# Editing an antibody Fv against a RelE/ParE family toxin

Target, a type II toxin-antitoxin system RelE/ParE family toxin from the Chryseobacterium group: MFRVIWSHQAESDYLDTLQYWIRHNKSIKYSSKLMAEVEKKEKLIAENPNIGSPSEIDDVKYVLIDKNFSMYYRVNKEVIEILAFWDNRRDPENLNI

Starting Fv, heavy and light variable domains: VH: QVQLKQSGAELVRPGASVKLSCKASGYTFTDNYINWLKKRPGQGLEWIARIDPENGKTYYNENFKDKATLTAEKSSSNVYMQLSSLTSEDSAVYFCARQNLSVTFLRRHGMDVWGTGTTVTVSS VL: DIVMTQSQKFMSTSGGDRVSITCKTSQNELFRTAWFQQKPGQSPKLLIYSALRRDTGVSDRFTGSGSGTEFIFTISYAQSEDLADYFCHQLSNGIFTFGAGTKLELK

Predicted structure:
């Protein structure tokens, strides 16, 4: 089982997203659900590193979290690097990994 | 079941050294960090240091770098903390605690399993 | 040098009431916080990780909320077995810091 490491940018984007939805919805309900989905996918890619869809960047794959968000990752030796926590509604040309 | 078992109480003289132990069971010893913490009456918890049992790498709170030394013994699933040059200020309860390095990012923000503590009393 | 503040040193309960404990941080920790319970003579027990998530086997009576610089721990129906010290902590740049704790007592 691979160890998963988050980039500083991916970590910040993910946690900022959780806080945004608590403030916007005035409820922790969606952010709690999103936390559960991210943990599930994180475990899934640690157990199955090749399960993600290929991206336009060599050696970078992604998994859907839900309809709104994706996790982009790279397998490096025995480590999985989460490179981006991405809002799927954003222009894909702005993805900077 | 995941447990951290700590060695018994220590009564020691000023200037001596003491070696405290923390035995891990119920999980793969090398997959998680072990942290050590100090608790004195009327004061909050202080983080001392942590060790990666896989490779023995340590990271110390600057305030404890000349006081504490952490080691790990893979064969017995033990982590040790040696406290040197003891003074009355070192009288405290010392805890070991597991920092879970599971694959999930969110779970790494806490220490999920704690030992019961070892009381060290430094008296003349 | 992050400071974590639990403004209430003591809280009282008659049993069956709702108890809330607040932990404030000196900088934005988002969800990098946790809550522990410690009963006299016992080791600390993790209840809530990442501000919002109950650890495995923790009763639904315990909840965490908040983000950023203010975090709240709530017991929905306080029971005699809940009489303990409760403290928050956070992890930032590999360093743990702790609140001073809040003691829940019987009225």
């Amino acid at each position: 089982m691979f160890r998963v490491i988050w980039s500083h940018q991916a970590e910040s984007d993910y946690l900022d997203t959780l806080q945004y939805w608590i403030r916007h919805n005035k409820s922790i309900k969606y952010s709690s659900k999103l936390m559960a989905e991210v943990e599930k996918k994180e475990k899934l890619i640690a157990e199955n590193p090749n399960i993600g869809s290929p991206s336009e960047i060599d050696d970078v794959k992604y998994v859907l979290i839900d309809k709104n968000f994706s996790m982009y990752y790279r397998v490096n030796k025995e480590v999985i690097e989460i490179l981006a926590f991405w809002d799927n509604r954003r222009d894909p040309e702005n993805l900077n990994i | 079941q995941v447990q951290l078992k700590q060695s018994g109480a220590e009564l020691v003289r000023p200037g001596a050294s003491v070696k405290l132990s923390c035995k891990a069971s119920g999980y793969t010893f090398t997959d998680n960090y072990i942290n050590w913490l100090k608790k004195r009456p009327g004061q909050g918890l202080e983080w001392i240091a942590r060790i990666d049992p896989e490779n023995g790498k340590t990271y110390y709170n600057e305030n404890f770098k000349d006081k504490a030394t952490l080691t790990a013994e893979k064969s017995s699933s033990n982590v040790y903390m040696q406290l040197s040059s003891l003074t009355s200020e070192d009288s405290a309860v010392y805890f070991c605690a597991r920092q879970n390095l599971s694959v999930t990012f969110l779970r790494r923000h806490g220490m999920d399993v704690w030992g019961t503590g070892t009381t060290v009393t430094v008296s003349s | 040098d992050i400071v974590m503040t639990q403004s209430q040193k003591f809280m009282s309960t008659s049993g069956g009431d709702r108890v809330s404990i607040t932990c404030k941080t000196s900088q934005n920790e988002l969800f990098r916080t946790a809550w522990f319970q410690q009963k006299p003579g016992q080791s600390p027990k993790l209840l809530i990780y990442s501000a919002l998530r109950r650890d495995t086997g923790v009763s639904d009576r315990f909840t965490g909320s908040g983000s950023g610089t203010e975090f709240i721990f709530t017991i929905s129906y306080a029971q005699s077995e809940d009489l303990a010290d409760y403290f928050c902590h956070q992890l930032s740049n590999g360093i743990f810091t702790f609140g001073a704790g809040t003691k829940l007592e019987l009225k």

Numbering is sequential along each chain. Binder residues are marked heavy or light, and all others belong to the target.

The site spanned the target's N-terminal segment and the helical surfaces around Tyr14 and Met35. Heavy CDR3 reached from Met1 and Trp6 across to Glu39 and Ala46, while light CDR1 and CDR2 covered Leu15, Leu18, Ile22 and Met35. The starting design was the first lead. All structures and outcomes here were predicted by computation, and none was checked by experiment.

## Light Leu30→Arg/Phe31→Tyr

Light Leu30 touched Leu15 and Gln19, and light Phe31 lay against Leu18, Gln19, Ile22 and Met35. The variant ranked lower, with no reliable placement on the target. A charge and a hydroxyl probably suited this largely nonpolar patch poorly.

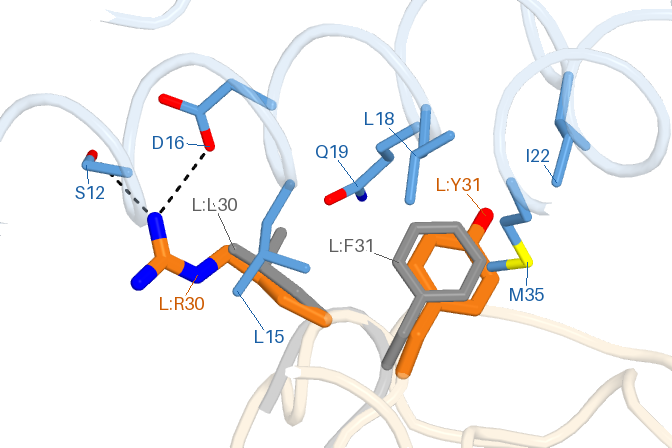
Light Leu30→Arg/Phe31→Tyr near Leu15, Leu18 and Ile22, with old side chains gray, new ones orange and target residues blue. The close-ups each come from a single predicted structure, whose polar contacts are dashed; the description keeps to bonds found in a majority of the models.

## Heavy Ser102→Gly/Thr104→Ser

Heavy Ser102 had no stable contact, and heavy Thr104 rested on Glu39. This pair ranked higher and became the current lead. Heavy Ser104 still met Glu39, heavy Gly102 stayed free, and heavy Val103 gained Glu42. Smaller residues may have let the loop settle closer.

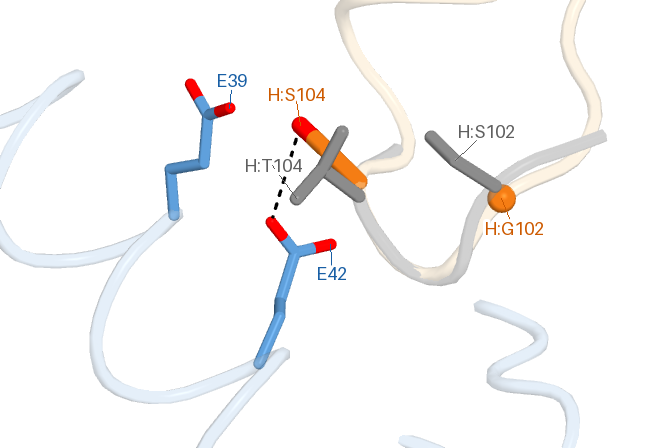
Heavy Ser102→Gly/Thr104→Ser beside Glu39 and Glu42.

## Heavy Ser104→Asn/Phe105→Tyr

Heavy Ser104 touched Glu39. Heavy Phe105 sat among Trp6, Glu11, Tyr14 and Leu15, its backbone hydrogen-bonded to Glu42. The variant ranked far lower, and its pose was uncertain. Both edits added polar bulk where space may have been tight.

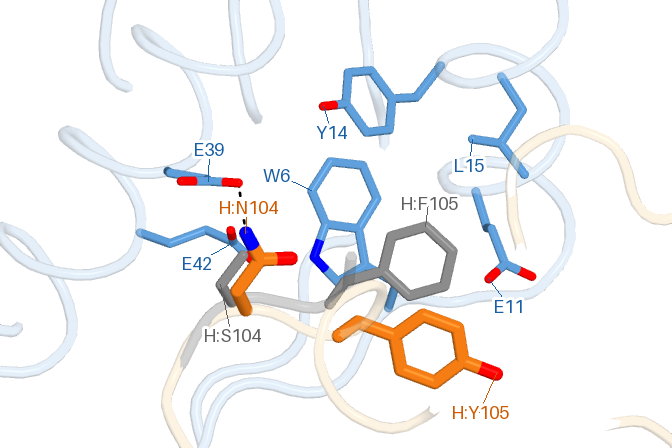
Heavy Ser104→Asn/Phe105→Tyr with Trp6, Tyr14 and Glu39.

## Light Phe31→Tyr/Leu52→Tyr

In the current lead, light Phe31 covered Leu15, Leu18, Gln19, Ile22 and Met35, while light Leu52 met Ile28 and Met35. The double tyrosine ranked far lower. No dependable pose emerged, perhaps because larger, hydroxyl-bearing side chains crowded the surface around Met35.

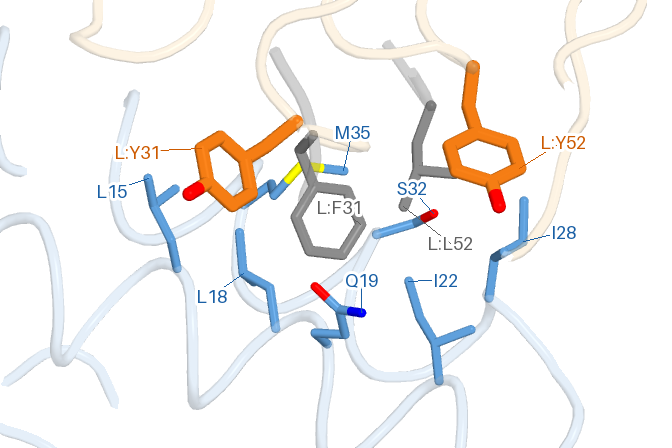
Light Phe31→Tyr/Leu52→Tyr around Ile22, Ile28 and Met35.

## Heavy Val103→Pro/Leu106→Phe and light Tyr49→Gln

Heavy Val103 contacted Met1, Val4, Glu42, Lys43 and Ala46, heavy Leu106 touched Tyr14 and Met35, and light Tyr49 hydrogen-bonded to Glu39. Together the edits ranked far lower. Heavy Phe106 added Leu15 and Leu18, but heavy Pro103 lost Glu42, light Gln49 made no lasting contact, and light Leu30 left Gln19. The lost hydrogen bond or a proline-constrained loop may have outweighed the extra packing.

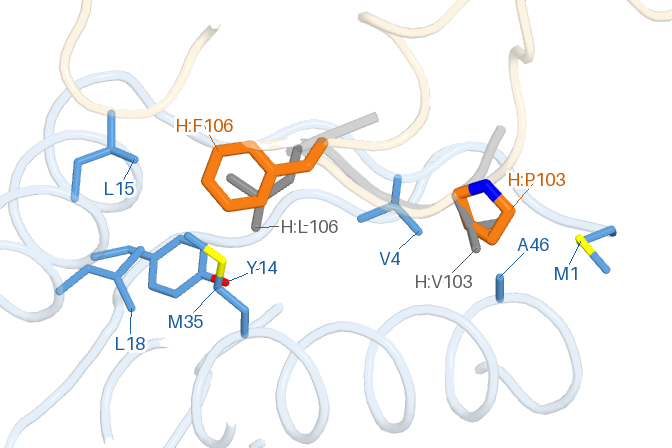
Heavy Val103→Pro/Leu106→Phe with Met1, Val4, Tyr14 and Met35.

## Light Leu30→Tyr/Phe31→Asn

Light Leu30 and Phe31 together covered the helix from Leu15 to Ile22. Their replacement ranked far lower and could not be placed with confidence. A small, polar asparagine probably could not cover the nonpolar surface as the ring had.

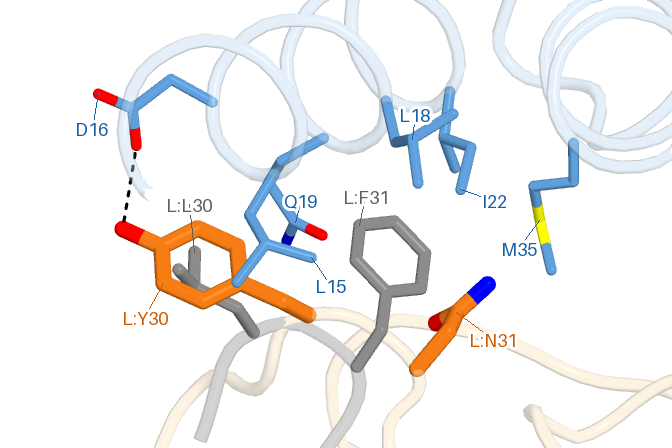
Light Leu30→Tyr/Phe31→Asn facing Leu15, Leu18 and Ile22.

## Heavy Phe105→Arg and light Leu30→Trp/Leu52→His

Heavy Phe105 lay against Trp6 and Tyr14, light Leu30 against Leu15, and light Leu52 against Ile28 and Met35. This variant ranked far lower, without a trustworthy pose. Three hydrophobic contacts changed at once, and burying arginine beside the target's aromatic rings was one plausible cost.

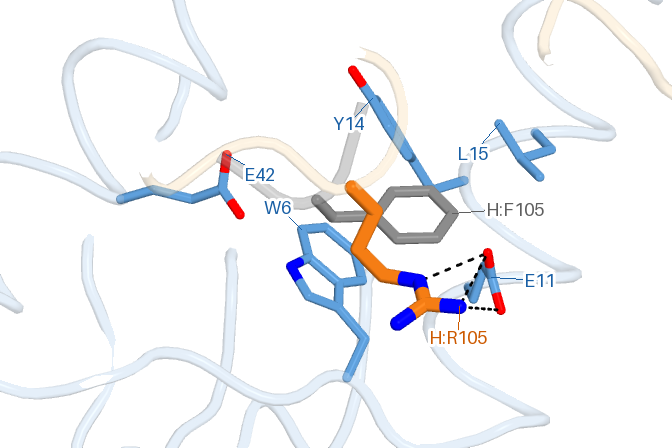
Heavy Phe105→Arg among Trp6, Glu11 and Tyr14.

## Heavy Leu106→Tyr/Arg108→Ile

Heavy Leu106 touched Tyr14 and Met35, and heavy Arg108 hydrogen-bonded to the Val4 backbone. The result ranked far lower. Neither new residue held a contact, and heavy Ser104 and Arg107 both lost Glu39, although light Ser50 gained Met35. The loop appeared displaced, possibly by tyrosine's bulk or the missing hydrogen bond.

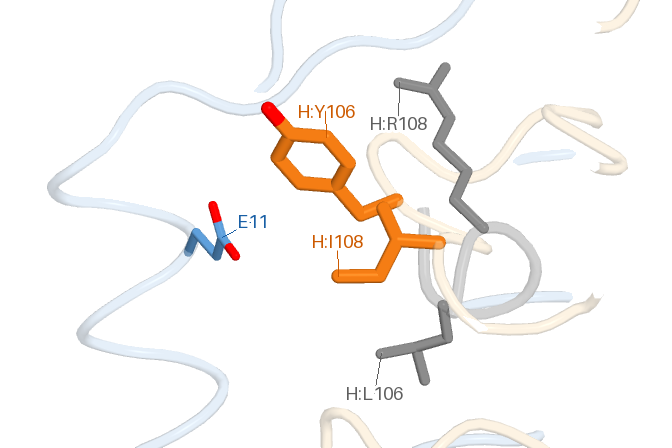
Heavy Leu106→Tyr/Arg108→Ile near Glu11, with the old binder superimposed on the new pose.

## Heavy Val103→Asn/Arg107→His

Heavy Val103 nestled between Met1, Val4 and Ala46, and heavy Arg107 formed a salt bridge with Glu39. The pair ranked far lower. Neither replacement engaged the target consistently. Asparagine likely mismatched the nonpolar niche, and the shorter, mostly neutral histidine was a poor substitute in a salt bridge.

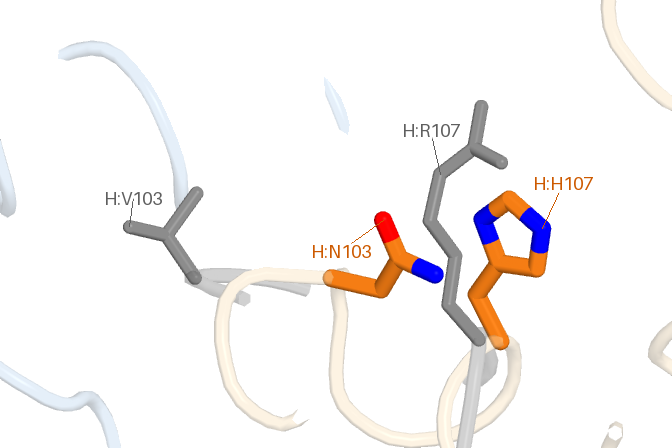
Heavy Val103→Asn/Arg107→His, with the old binder superimposed on the new pose and no target residue near enough to draw.

## Heavy Ser104→Arg/Arg108→Gly and light Arg32→Trp

Heavy Ser104 met Glu39, heavy Arg108 bonded to the Val4 backbone, and light Arg32 paired with Glu11. The combination ranked far lower, and its placement was unresolved. It removed two polar links, and an arginine near Glu39 apparently did not compensate.

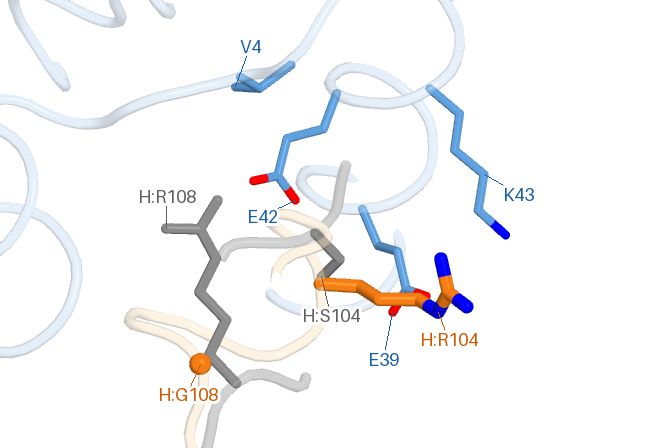
Heavy Ser104→Arg/Arg108→Gly near Val4 and Glu39, with the variant overlaid on the earlier pose.

## Heavy Val103→Asn/Ser104→Gly and light Leu52→Asp

Heavy Val103 touched Met1 and Ala46, heavy Ser104 touched Glu39, and light Leu52 touched Ile28 and Met35. The variant ranked far lower and had no well-defined pose. Putting polar groups on two nonpolar patches was the likeliest cause.

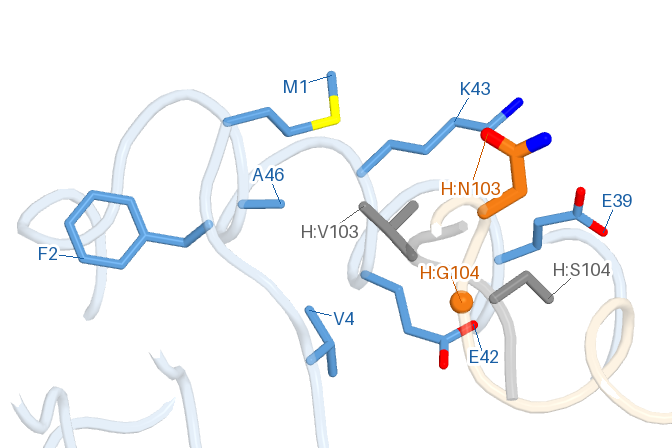
Heavy Val103→Asn/Ser104→Gly near Met1, Glu39 and Ala46, with the variant overlaid on the earlier pose.

## Heavy Ser104→Asn/Arg108→Met and light Leu52→Tyr

The original residues contacted Glu39, the Val4 backbone and the Ile28–Met35 patch, respectively. These edits ranked far lower, leaving the pose in doubt. Methionine could not donate arginine's side-chain hydrogen bond, and the other two edits may have caused crowding.

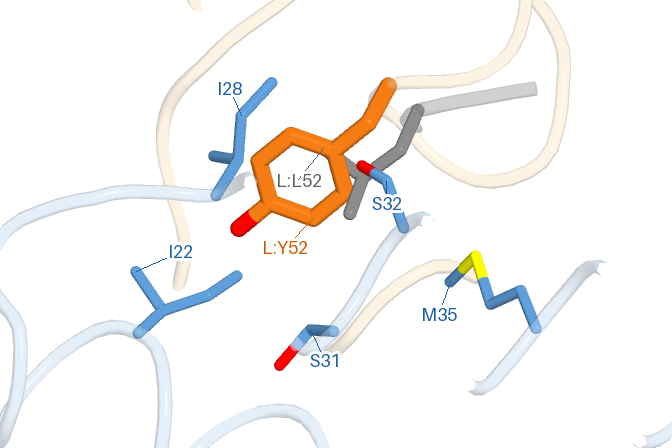
Light Leu52→Tyr near Ile28 and Met35, with the variant overlaid on the earlier pose.

## Heavy Leu101→Ile and light Arg53→Met

Heavy Leu101 had no persistent contact. Light Arg53 lay on Met35 and Ala36 and formed a salt bridge with Glu39. The variant ranked far higher and became the current lead.

Light Met53 kept the packing without the salt bridge, and heavy Ile101 grazed Arg3 and Val4. Heavy Gly102 gained a backbone-to-backbone hydrogen bond with Val4, heavy Ser104 hydrogen-bonded to Glu39, and light Tyr49 added packing there. Heavy Val103 lost Lys43, and light Arg32 lost Glu11. Isoleucine may have favored an extended backbone beside the target's strand, and methionine may have suited the Met35 patch, but neither edit was tried alone.

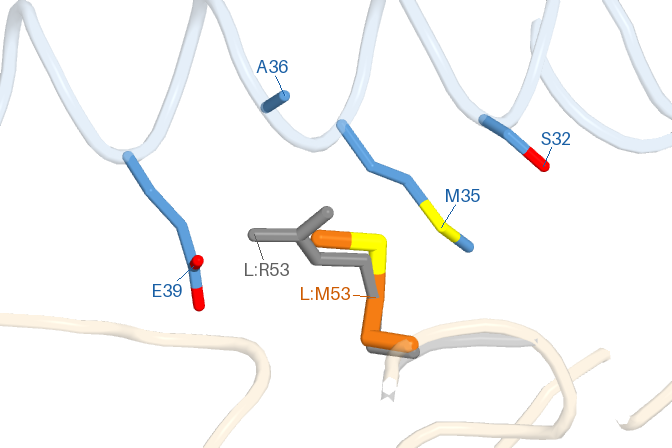
Light Arg53→Met beside Met35, Ala36 and Glu39.

## Heavy Phe105→Leu/Gly110→Ala

Heavy Phe105 contacted Trp6, Glu11, Tyr14 and Leu15, whereas heavy Gly110 had no regular partner. The variant ranked about level with the current lead and was not kept. Heavy Leu105 lost Leu15 but retained the rest, including the backbone bond to Glu42, and heavy Ala110 stayed free. Light Arg32 regained Glu11, while heavy Ser104 lost its packing on Glu39. An aromatic ring seemed dispensable here.

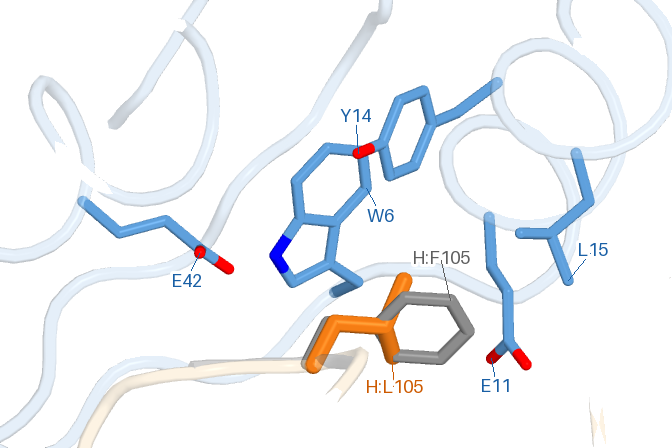
Heavy Phe105→Leu among Trp6, Tyr14 and Leu15.

## Heavy Asn32→Ala/Phe105→Leu/His109→Phe

Heavy Asn32 and His109 had no stable contacts, and heavy Phe105 occupied its site beside Trp6, Tyr14 and Leu15. Ranking higher, this variant became the current lead.

Heavy Leu105 again gave up Leu15, which heavy Phe109 now covered. Heavy Ala32 touched nothing steadily, but the heavy Thr30 backbone hydrogen-bonded to Arg3. Light Arg32 regained Glu11, and heavy Ser104 lost its packing on Glu39. Since leucine had brought no gain in the preceding variant, the other two edits probably contributed, though their shares were unresolved.

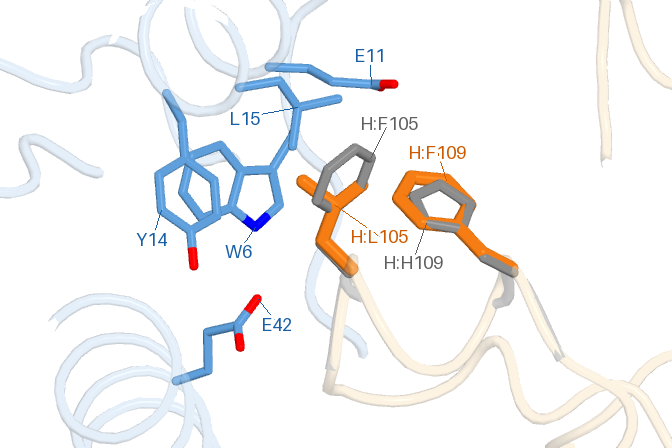
Heavy Phe105→Leu/His109→Phe with Trp6, Tyr14 and Leu15.

## Heavy Leu105→Tyr/Leu106→Trp

Heavy Leu105 touched Trp6, Glu11 and Tyr14, and heavy Leu106 bridged Tyr14 and Met35. The aromatic pair ranked far lower. Heavy Tyr105 gained a hydrogen bond to Glu11 but left Tyr14, while heavy Trp106 abandoned Met35 and added Trp6, Glu11 and Leu15. The larger rings seemed to compete for one site, at the expense of the bridge between helices.

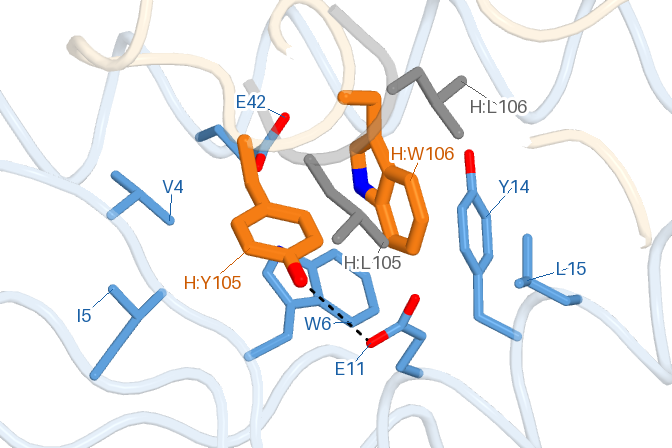
Heavy Leu105→Tyr/Leu106→Trp near Trp6, Glu11 and Tyr14.

## Heavy Ile101→Phe/Phe109→Arg

Heavy Ile101 rested on Arg3, and heavy Phe109 on Leu15. This variant ranked far lower. Both contacts vanished, along with the backbone bonds from heavy Thr30 to Arg3 and heavy Gly102 to Val4. Renewed packing on Lys43 and Glu39 apparently could not offset detachment from the strand.

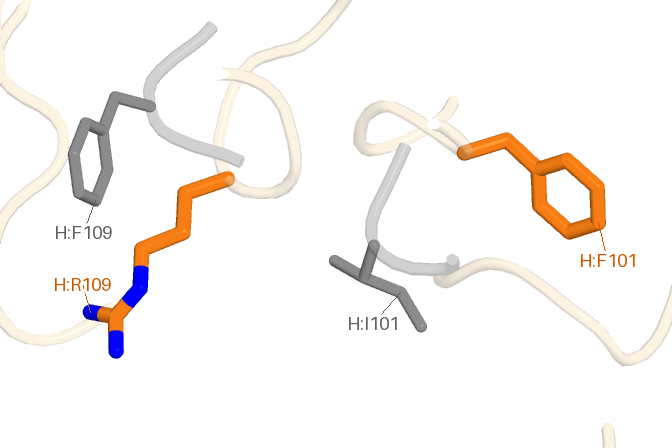
Heavy Ile101→Phe/Phe109→Arg, with the old binder superimposed on the new pose and no target residue near enough to draw.

## Heavy Leu105→Lys and light Phe31→Val

Heavy Leu105 lay against Trp6 and Tyr14, and light Phe31 spanned Leu15, Leu18, Gln19, Ile22 and Met35. The edits ranked far lower and yielded no credible pose. Lysine probably buried a charge, and valine may have been too small for its patch.

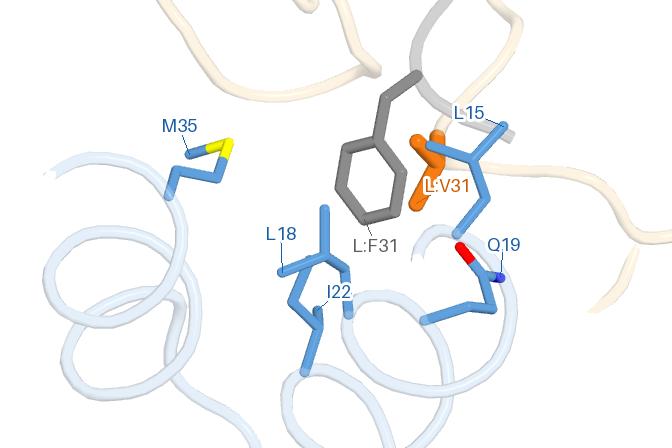
Light Phe31→Val facing Leu18, Ile22 and Met35.

## The best design and what the target favors

The best design carried heavy Asn32→Ala/Leu101→Ile/Ser102→Gly/Thr104→Ser/Phe105→Leu/His109→Phe and light Arg53→Met. It ranked far higher than the start, and its interface was predicted with confidence.

Best design: VH: QVQLKQSGAELVRPGASVKLSCKASGYTFTDAYINWLKKRPGQGLEWIARIDPENGKTYYNENFKDKATLTAEKSSSNVYMQLSSLTSEDSAVYFCARQNIGVSLLRRFGMDVWGTGTTVTVSS VL: DIVMTQSQKFMSTSGGDRVSITCKTSQNELFRTAWFQQKPGQSPKLLIYSALMRDTGVSDRFTGSGSGTEFIFTISYAQSEDLADYFCHQLSNGIFTFGAGTKLELK

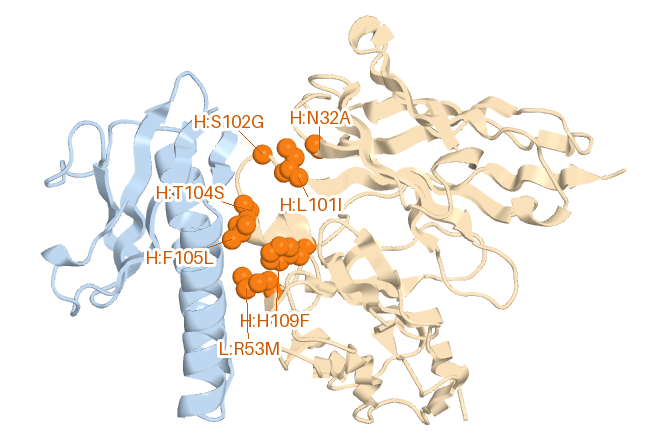
The whole complex, with the target pale blue, the binder pale orange and side chains changed from the start as orange spheres.

The predictions favored a hydrophobic core with closely fitted side chains. Heavy Val103 served Met1 and Ala46, leucine or phenylalanine at heavy 105 served Trp6 and Tyr14, and heavy Leu106 joined Tyr14 to Met35. Heavy Phe109 and light Leu30 covered Leu15, light Phe31 covered Leu18 and Ile22, and light Leu52 and Met53 covered Met35.

Along the target's strand, the predictions favored heavy Ile101 and Gly102, with backbone hydrogen bonds to Arg3 and Val4. Glu39 was met by small heavy Ser104 and by light Tyr49, and Glu11 by light Arg32. Salt bridges to Glu39 were absent from the best design.

The changes to avoid, as modelled, were polar or charged side chains on the hydrophobic patches, extra bulk at heavy 104 and 106 or light 52, and replacement of light Phe31. Because edits always came in groups, these single-position preferences remained inferences.